Side-chain swaps in a minibinder against a PPOX class F420-dependent oxidoreductase

The site on this Streptomycetaceae oxidoreductase posed a mixed chemical problem: aromatic and aliphatic side chains lay among charged ones, many of them on loops. Covering such a surface means displacing water from greasy and polar groups alike.

Target sequence: MSRLTEFARRLASGPNYATIATIGKDGLPQQSVVWVKATDDGIAFSTVEGRVKHLNLLRDPRASVLIADRDNPYAYAVVRGAATMTRDGGPELIDELSHKYAGRSWLETATTPRVVVTIRAERVTEYGS

Starting binder, 80 residues: SSEKEEEIYRLGMEMAKILAKRNGKEGEKVIKSMASLLESLKKSGMSNEEKAKAIVKVVYRHNEDPDPQLQALIDKILKL

Computed backbone of the complex, before any changes:
């Protein structure tokens, strides 16, 4: 139940764009596009410290992530769960994701602070699986 | 190469304008940062590949997460 389904794992493992929704200060959802990877218990992405999604998750760790097949918008999964965050591996993850999605290294300088955000897959909903 | 060089600079400013629109109050800083870089690159002996990479670094510095519109422009500039 707290694990990715095979369909959601396949979507998160491929170069499909993900949309994350976080809870803003006013209680309204805030959304942005992220590159993701599958983890043992959910999905992960790398973001810069202090961005809106980072601050939102520090305040309220609940997140909803939609991952749609790049070639078929009717095939997608929604992964919902709580976020945890660490500075360990932030630059390495965005570089790994840059290779996965764009086929090149991430060119950001090492001084940019990044965190790895992991969303535990507490609920997974599938469409077109 | 002069046409390719000019296109590299145009794409750099195009990306800076996209970032500026998304950064609100900080938008002028993004434009100034890119403009300053472009002036420096015009005086440099760098190759077009090196110029494109320098521009992309500035774009990444101002862009927290992947953006499909920016990524398409990055692909284009790196292929010139």
């Amino acid at each position: 139940m707290s694990r990715l389904t095979e369909f959601a794992r396949r979507l998160a493992s491929g170069p499909n764009y993900a949309t994350i929704a976080t809870i803003g200060k006013d209680g309204l959802p805030q959304q942005s596009v992220v590159w993701v990877k599958a983890t043992d218990d959910g999905i992960a992405f790398s973001t810069v410290e202090g961005r809106v999604k980072h601050l939102n998750l520090l305040r309220d760790p609940r997140a909803s992530v939609l991952i749609a097949d790049r070639d078929n918008p009717y095939a997608y999964a929604v992964v919902r769960g709580a976020a945890t965050m660490t500075r360990d591996g932030g630059p390495e993850l965005i570089d790994e994701l840059s290779h996965k999605y764009a086929g090149r290294s991430w060119l950001e300088t090492a001084t940019t602070p990044r965190v790895v955000v992991t969303i535990r897959a507490e609920r997974v909903t599938e469409y077109g699986s | 190469s002069s046409e390719k060089e000019e296109e590299i600079y145009r794409l750099g400013m195009e990306m800076a304008k996209i970032l500026a629109k998304r950064n609100g109050k900080e938008g002028e800083k993004v434009i100034k940062s890119m403009a300053s870089l472009l002036e420096s690159l015009k005086k440099s002996g760098m190759s077009n590949e090196e110029k494109a990479k320098a521009i992309v670094k500035v774009v990444y510095r101002h862009n927290e997460d992947p953006d499909p519109q920016l990524q398409a422009l990055i692909d284009k500039i790196l292929k010139l």

All structures and binding outcomes here were predicted by computation, and none was measured. The starting binder had no reliably placed position on the target, and each new design was made from the best design so far.

1. For binding to the target, K57R/D75H was predicted to be detrimental. The swaps kept a positive charge in binder helix 3 and removed a negative one from helix 4. Neither this design nor the start had a dependable pose, so contacts could not explain the loss.

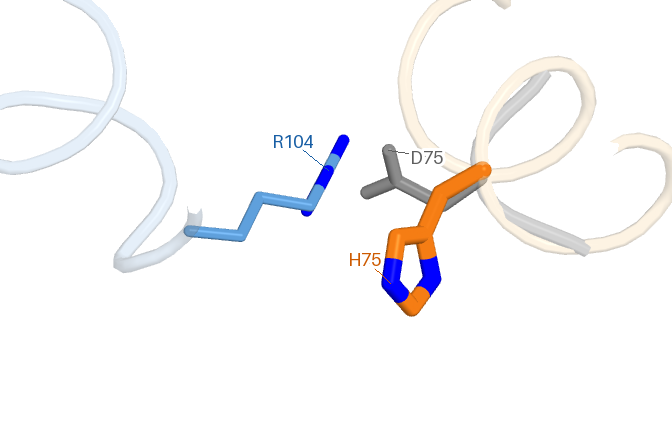
D75H near target R104, with the old binder laid onto the new pose, the old side chain gray, the new one orange and target residues blue. Only one of the repeated predictions is pictured each time, with dashes for its possible hydrogen bonds; only those that persist from model to model count as bonds in the text.

2. The D75K design's affinity was estimated to be lower than that of the start. Reversing this helix 4 charge may have been unfavorable near a site with several basic residues, but the binder's placement remained too uncertain to tell.

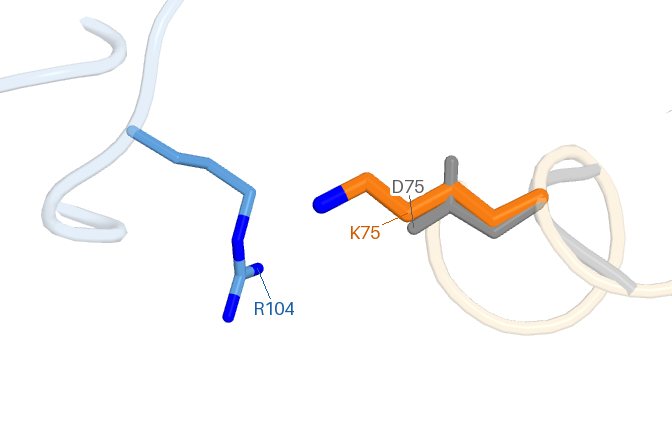
D75K near target R104, with the old binder laid onto the new pose.

3. Y60N/I74R: predicted binding deteriorated versus the start. A helix 3 aromatic ring became a small amide, and a hydrophobic residue in helix 4 became charged. There were no trustworthy contacts to interpret, and the two effects could not be separated.

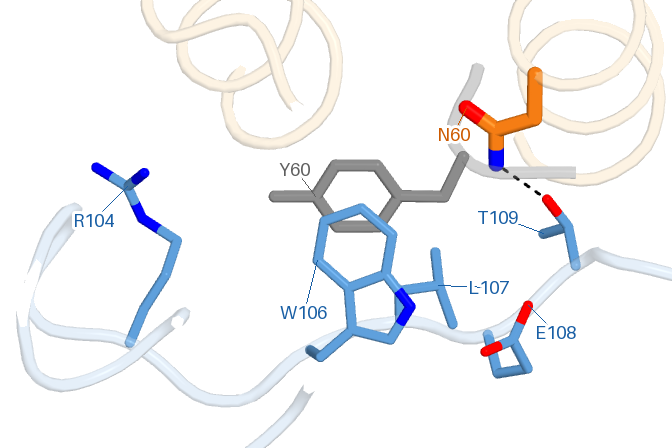
Y60N with target R104, W106, L107, E108 and T109.

4. In terms of computed binding, Q71E was neutral. A defined pose did emerge, in which binder E71, in helix 4, rested against target W35 and formed a salt bridge with target R104. These plausible contacts brought no clear overall gain, and the swap was not kept.

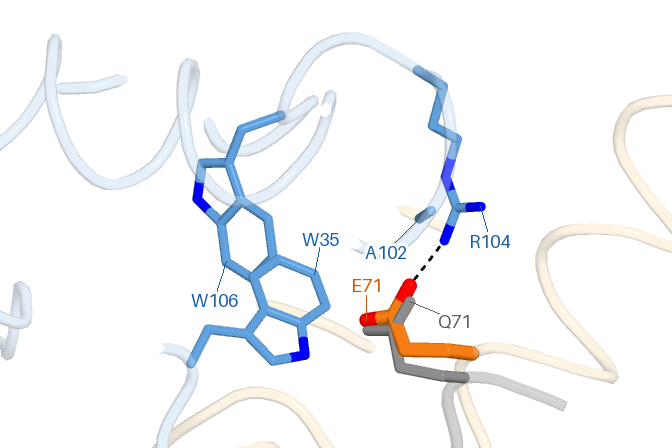
Q71E with target W35, A102, R104 and W106.

5. The K53D design's estimated affinity fell below that of the start. The swap turned a positive charge in binder helix 3 negative. With no settled pose before or after, the cause stayed unclear.

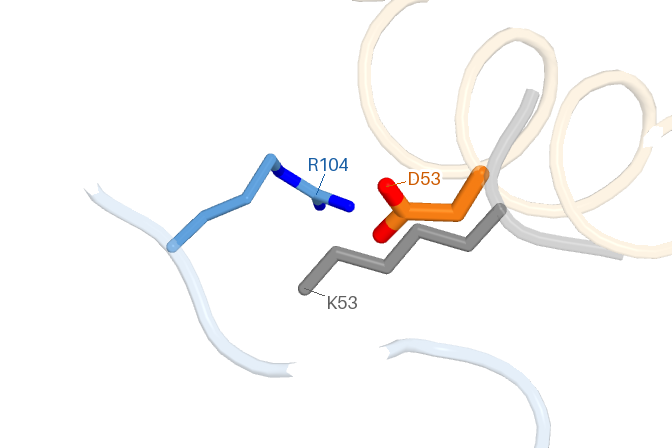
Binder swap K53D with target R104.

6. K53N: modelled binding weakened relative to the start, which remained the best design so far. Placement was again unresolved. Since both an acid and a neutral amide fared worse at binder position 53, lysine's length or positive charge may have been useful.

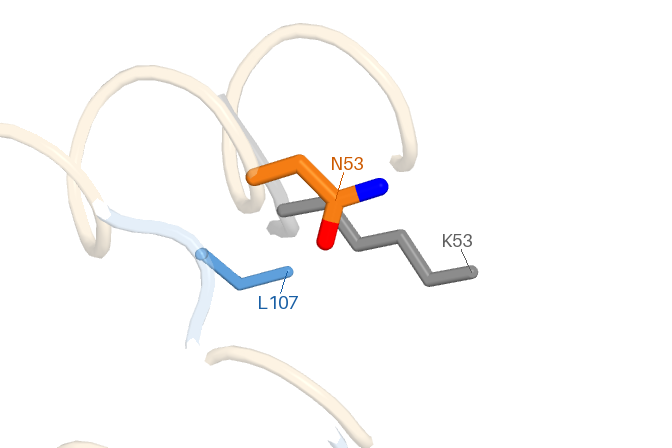
Binder swap K53N with target L107.

7. For binding, Y60H was predicted to be strongly beneficial, and this became the best design so far. The previously unplaced binder took up a defined pose, with H60 in helix 3 lying against target W106 and hydrogen bonding to the backbone of target L107. The compact imidazole probably combined ring contact with a polar atom at the right distance, where tyrosine's hydroxyl would have reached farther.

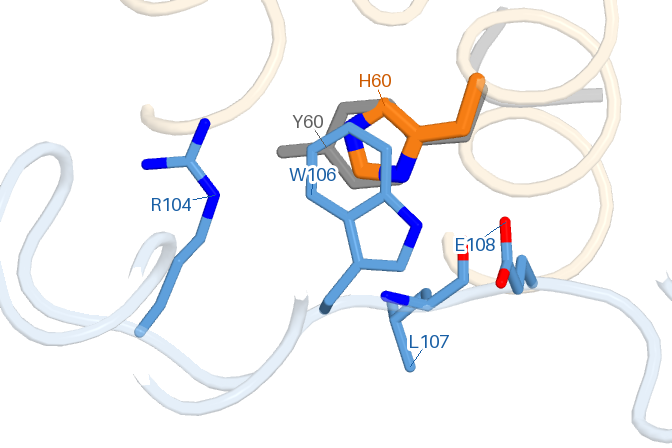
Y60H with target R104, W106, L107 and E108.

8. The V58L/E64P design's affinity was estimated to be higher than that of the Y60H design, and both swaps were carried forward. Binder position 58, in helix 3, had no persistent target contact with either side chain. In the binder's loop, E64 had hydrogen bonded to target T47 and formed salt bridges with target R51, K53 and R114. P64 instead sat against target V48 and R51, its backbone hydrogen bonding to R114. Nearby, binder N63 gained a hydrogen bond to target R51 and binder D65 took over the bond to T47, while binder K57 and P66 shed some contacts. Proline may have stiffened the loop into a shape that served its neighbors, although neither swap was tested alone.

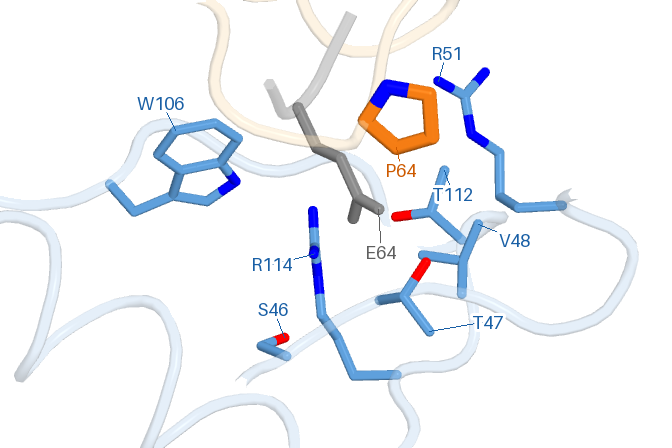
E64P with target S46, T47, V48, R51, W106, T112 and R114.

9. V56A: predicted binding deteriorated sharply versus the best design so far. Binder V56, in helix 3, had leaned on target L107, and with alanine the binder could no longer be placed reliably. A lone methyl group was probably too short to maintain that hydrophobic contact.

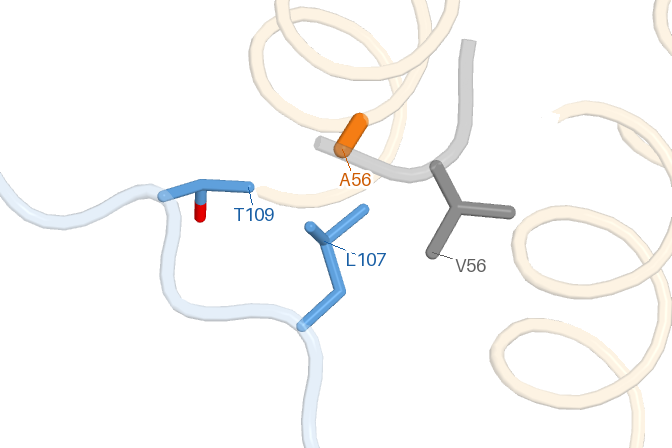
V56A with target L107 and T109.

10. H62Q/N63Y was computed to be highly detrimental to binding. Binder H62, at the end of helix 3, had only grazed target R51, whereas loop residue N63 had hydrogen bonded to it. The new design lacked a credible pose. Replacing the small amide with a bulky ring was a plausible cause, but H62Q could also have contributed.

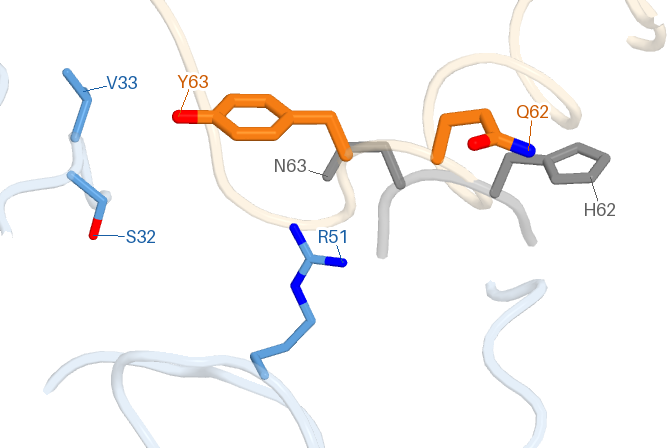
N63Y and H62Q with target S32, V33 and R51.

11. The P66L design's affinity was estimated to be lower than that of the best design so far. Binder P66, in the loop, had nestled among target W35, I94 and W106. Leucine kept W35 but traded the others for target V33 and V34. Binder N63 and P64 now hydrogen bonded to target R51 through their backbones, and P64 lost target V48 and R114. The longer side chain apparently reseated the loop, and renewed contact between binder K57 and target E108 did not compensate.

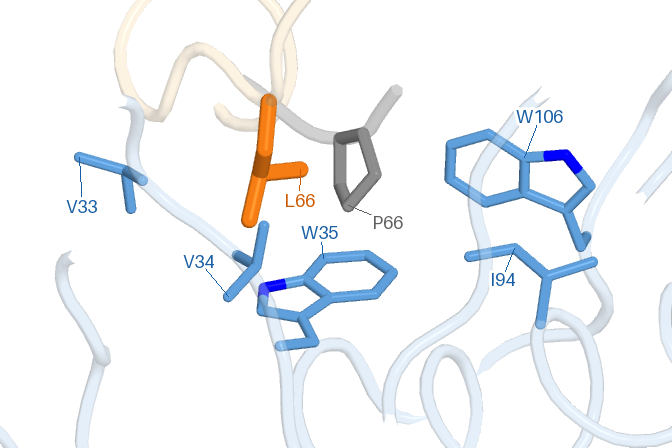
P66L with target V33, V34, W35, I94 and W106.

12. N63Q/D65Q: modelled binding fell steeply from the best design so far. In the binder's loop, N63 had bonded to target R51, while D65 had hydrogen bonded to target T47 and formed salt bridges with target R51 and K53. The swaps lengthened both side chains and removed the charge, and the pose became uncertain. Either change could have spoiled the fit.

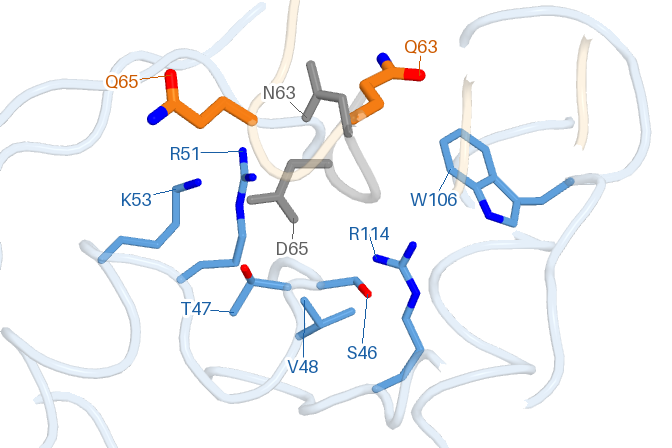
D65Q and N63Q, laid onto the earlier design's pose, with target S46, T47, V48, R51, K53, W106 and R114.

13. For target binding, H60L/P66S was predicted to be severely detrimental. Leucine's side chain could not reproduce the hydrogen bond from binder H60 to the target L107 backbone, and serine offered little nonpolar surface to target W35, I94 and W106. No dependable pose remained. Both original residues had touched W106, so the losses may have compounded.

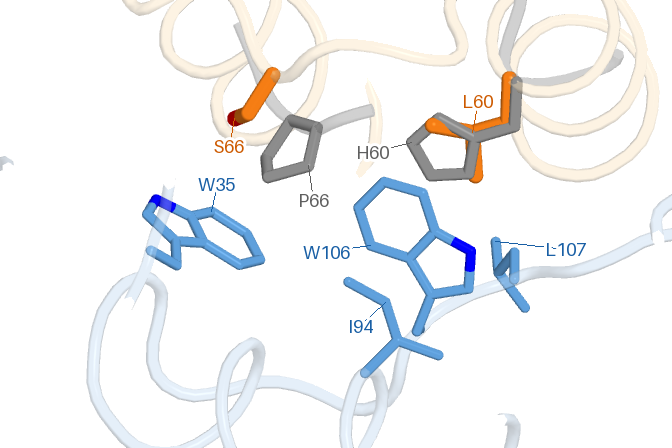
P66S and H60L, laid onto the earlier design's pose, with target W35, I94, W106 and L107.

14. The D65L design's estimated affinity was far below that of the best design so far. Leucine could neither accept a side-chain hydrogen bond from target T47 nor pair with target R51 and K53, and the binder lost its defined placement. This single swap suggested that a carboxylate mattered greatly at this loop position.

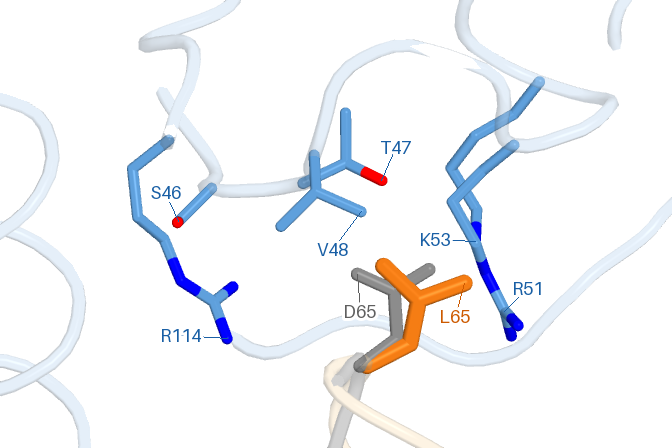
D65L, laid onto the earlier design's pose, with target S46, T47, V48, R51, K53 and R114.

15. N63M/D65P: computed binding deteriorated greatly, leaving design 8 as the best design so far. The binder shifted on the target. Its M63 met target W106 and bonded to R51 through the backbone, while its P65 lay on target W35 and I94. Binder P66 moved from target I94 toward Y17, V33 and V34, and binder P64 lost target V48 and R114. The new nonpolar contacts seemingly could not replace the loop's polar network, including the salt bridges of binder D65.

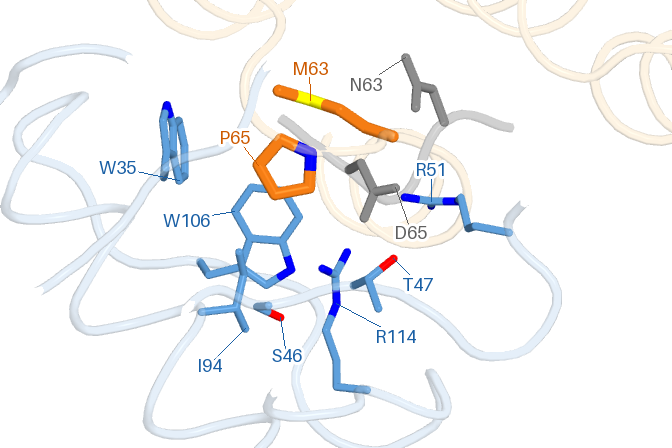
D65P and N63M with target W35, S46, T47, R51, I94, W106 and R114.

16. For binding to the target, Q71E was predicted to be beneficial, and it was kept. Binder Q71, in helix 4, had touched target W35 and hydrogen bonded to target R104 through both side chain and backbone. E71 retained the W35 contact and backbone bond, formed a salt bridge with R104 and also reached target W106. The same swap had been neutral in design 4, suggesting that the charge pair paid off only once the rest of the interface supported it.

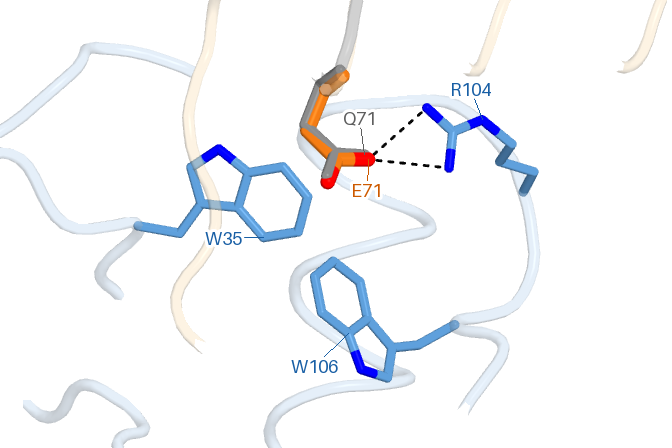
Q71E with target W35, R104 and W106.

The best design overall was design 16, carrying V58L/Y60H/E64P/Q71E. It was predicted to bind far better than the start, with a confidently modelled interface.

Final sequence: SSEKEEEIYRLGMEMAKILAKRNGKEGEKVIKSMASLLESLKKSGMSNEEKAKAIVKLVHRHNPDPDPQLEALIDKILKL

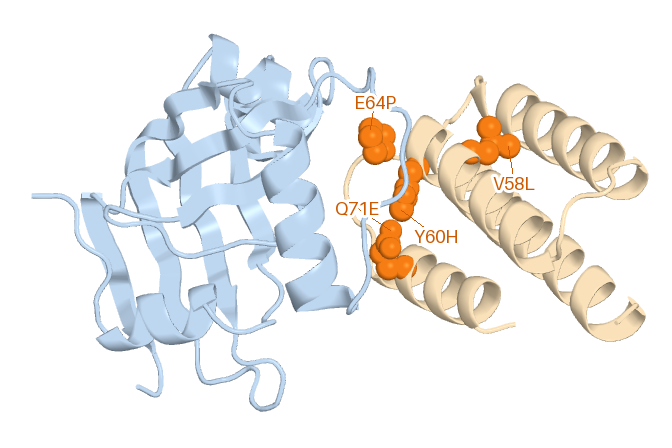
The whole final complex, with the target pale blue, the binder pale orange and side chains that differ from the start as orange spheres.

Against this target, the predictions favored a binder whose helix 3 engaged the target's W106 and L107. Histidine at binder position 60 supplied a ring and a hydrogen bond, and position 56 needed more hydrophobic bulk than alanine. Binder K53, K57 and L78 also surrounded target L107.

In the binder's loop, the favored arrangement was a small amide at 63 facing target R51, an acid at 65 facing target T47, R51 and K53, and compact prolines at 64 and 66 against target V48 and the W35, I94 and W106 patch, respectively. Single swaps supported the choices at 65 and 66, while those at 63 and 64 rested on paired swaps. In helix 4, an acid at 71 complemented target R104 once the other contacts were in place.

The predictions argued against shrinking binder V56, replacing binder K53 with a short polar residue, putting leucine at 66, or giving up the charge at 65 for nonpolar contact.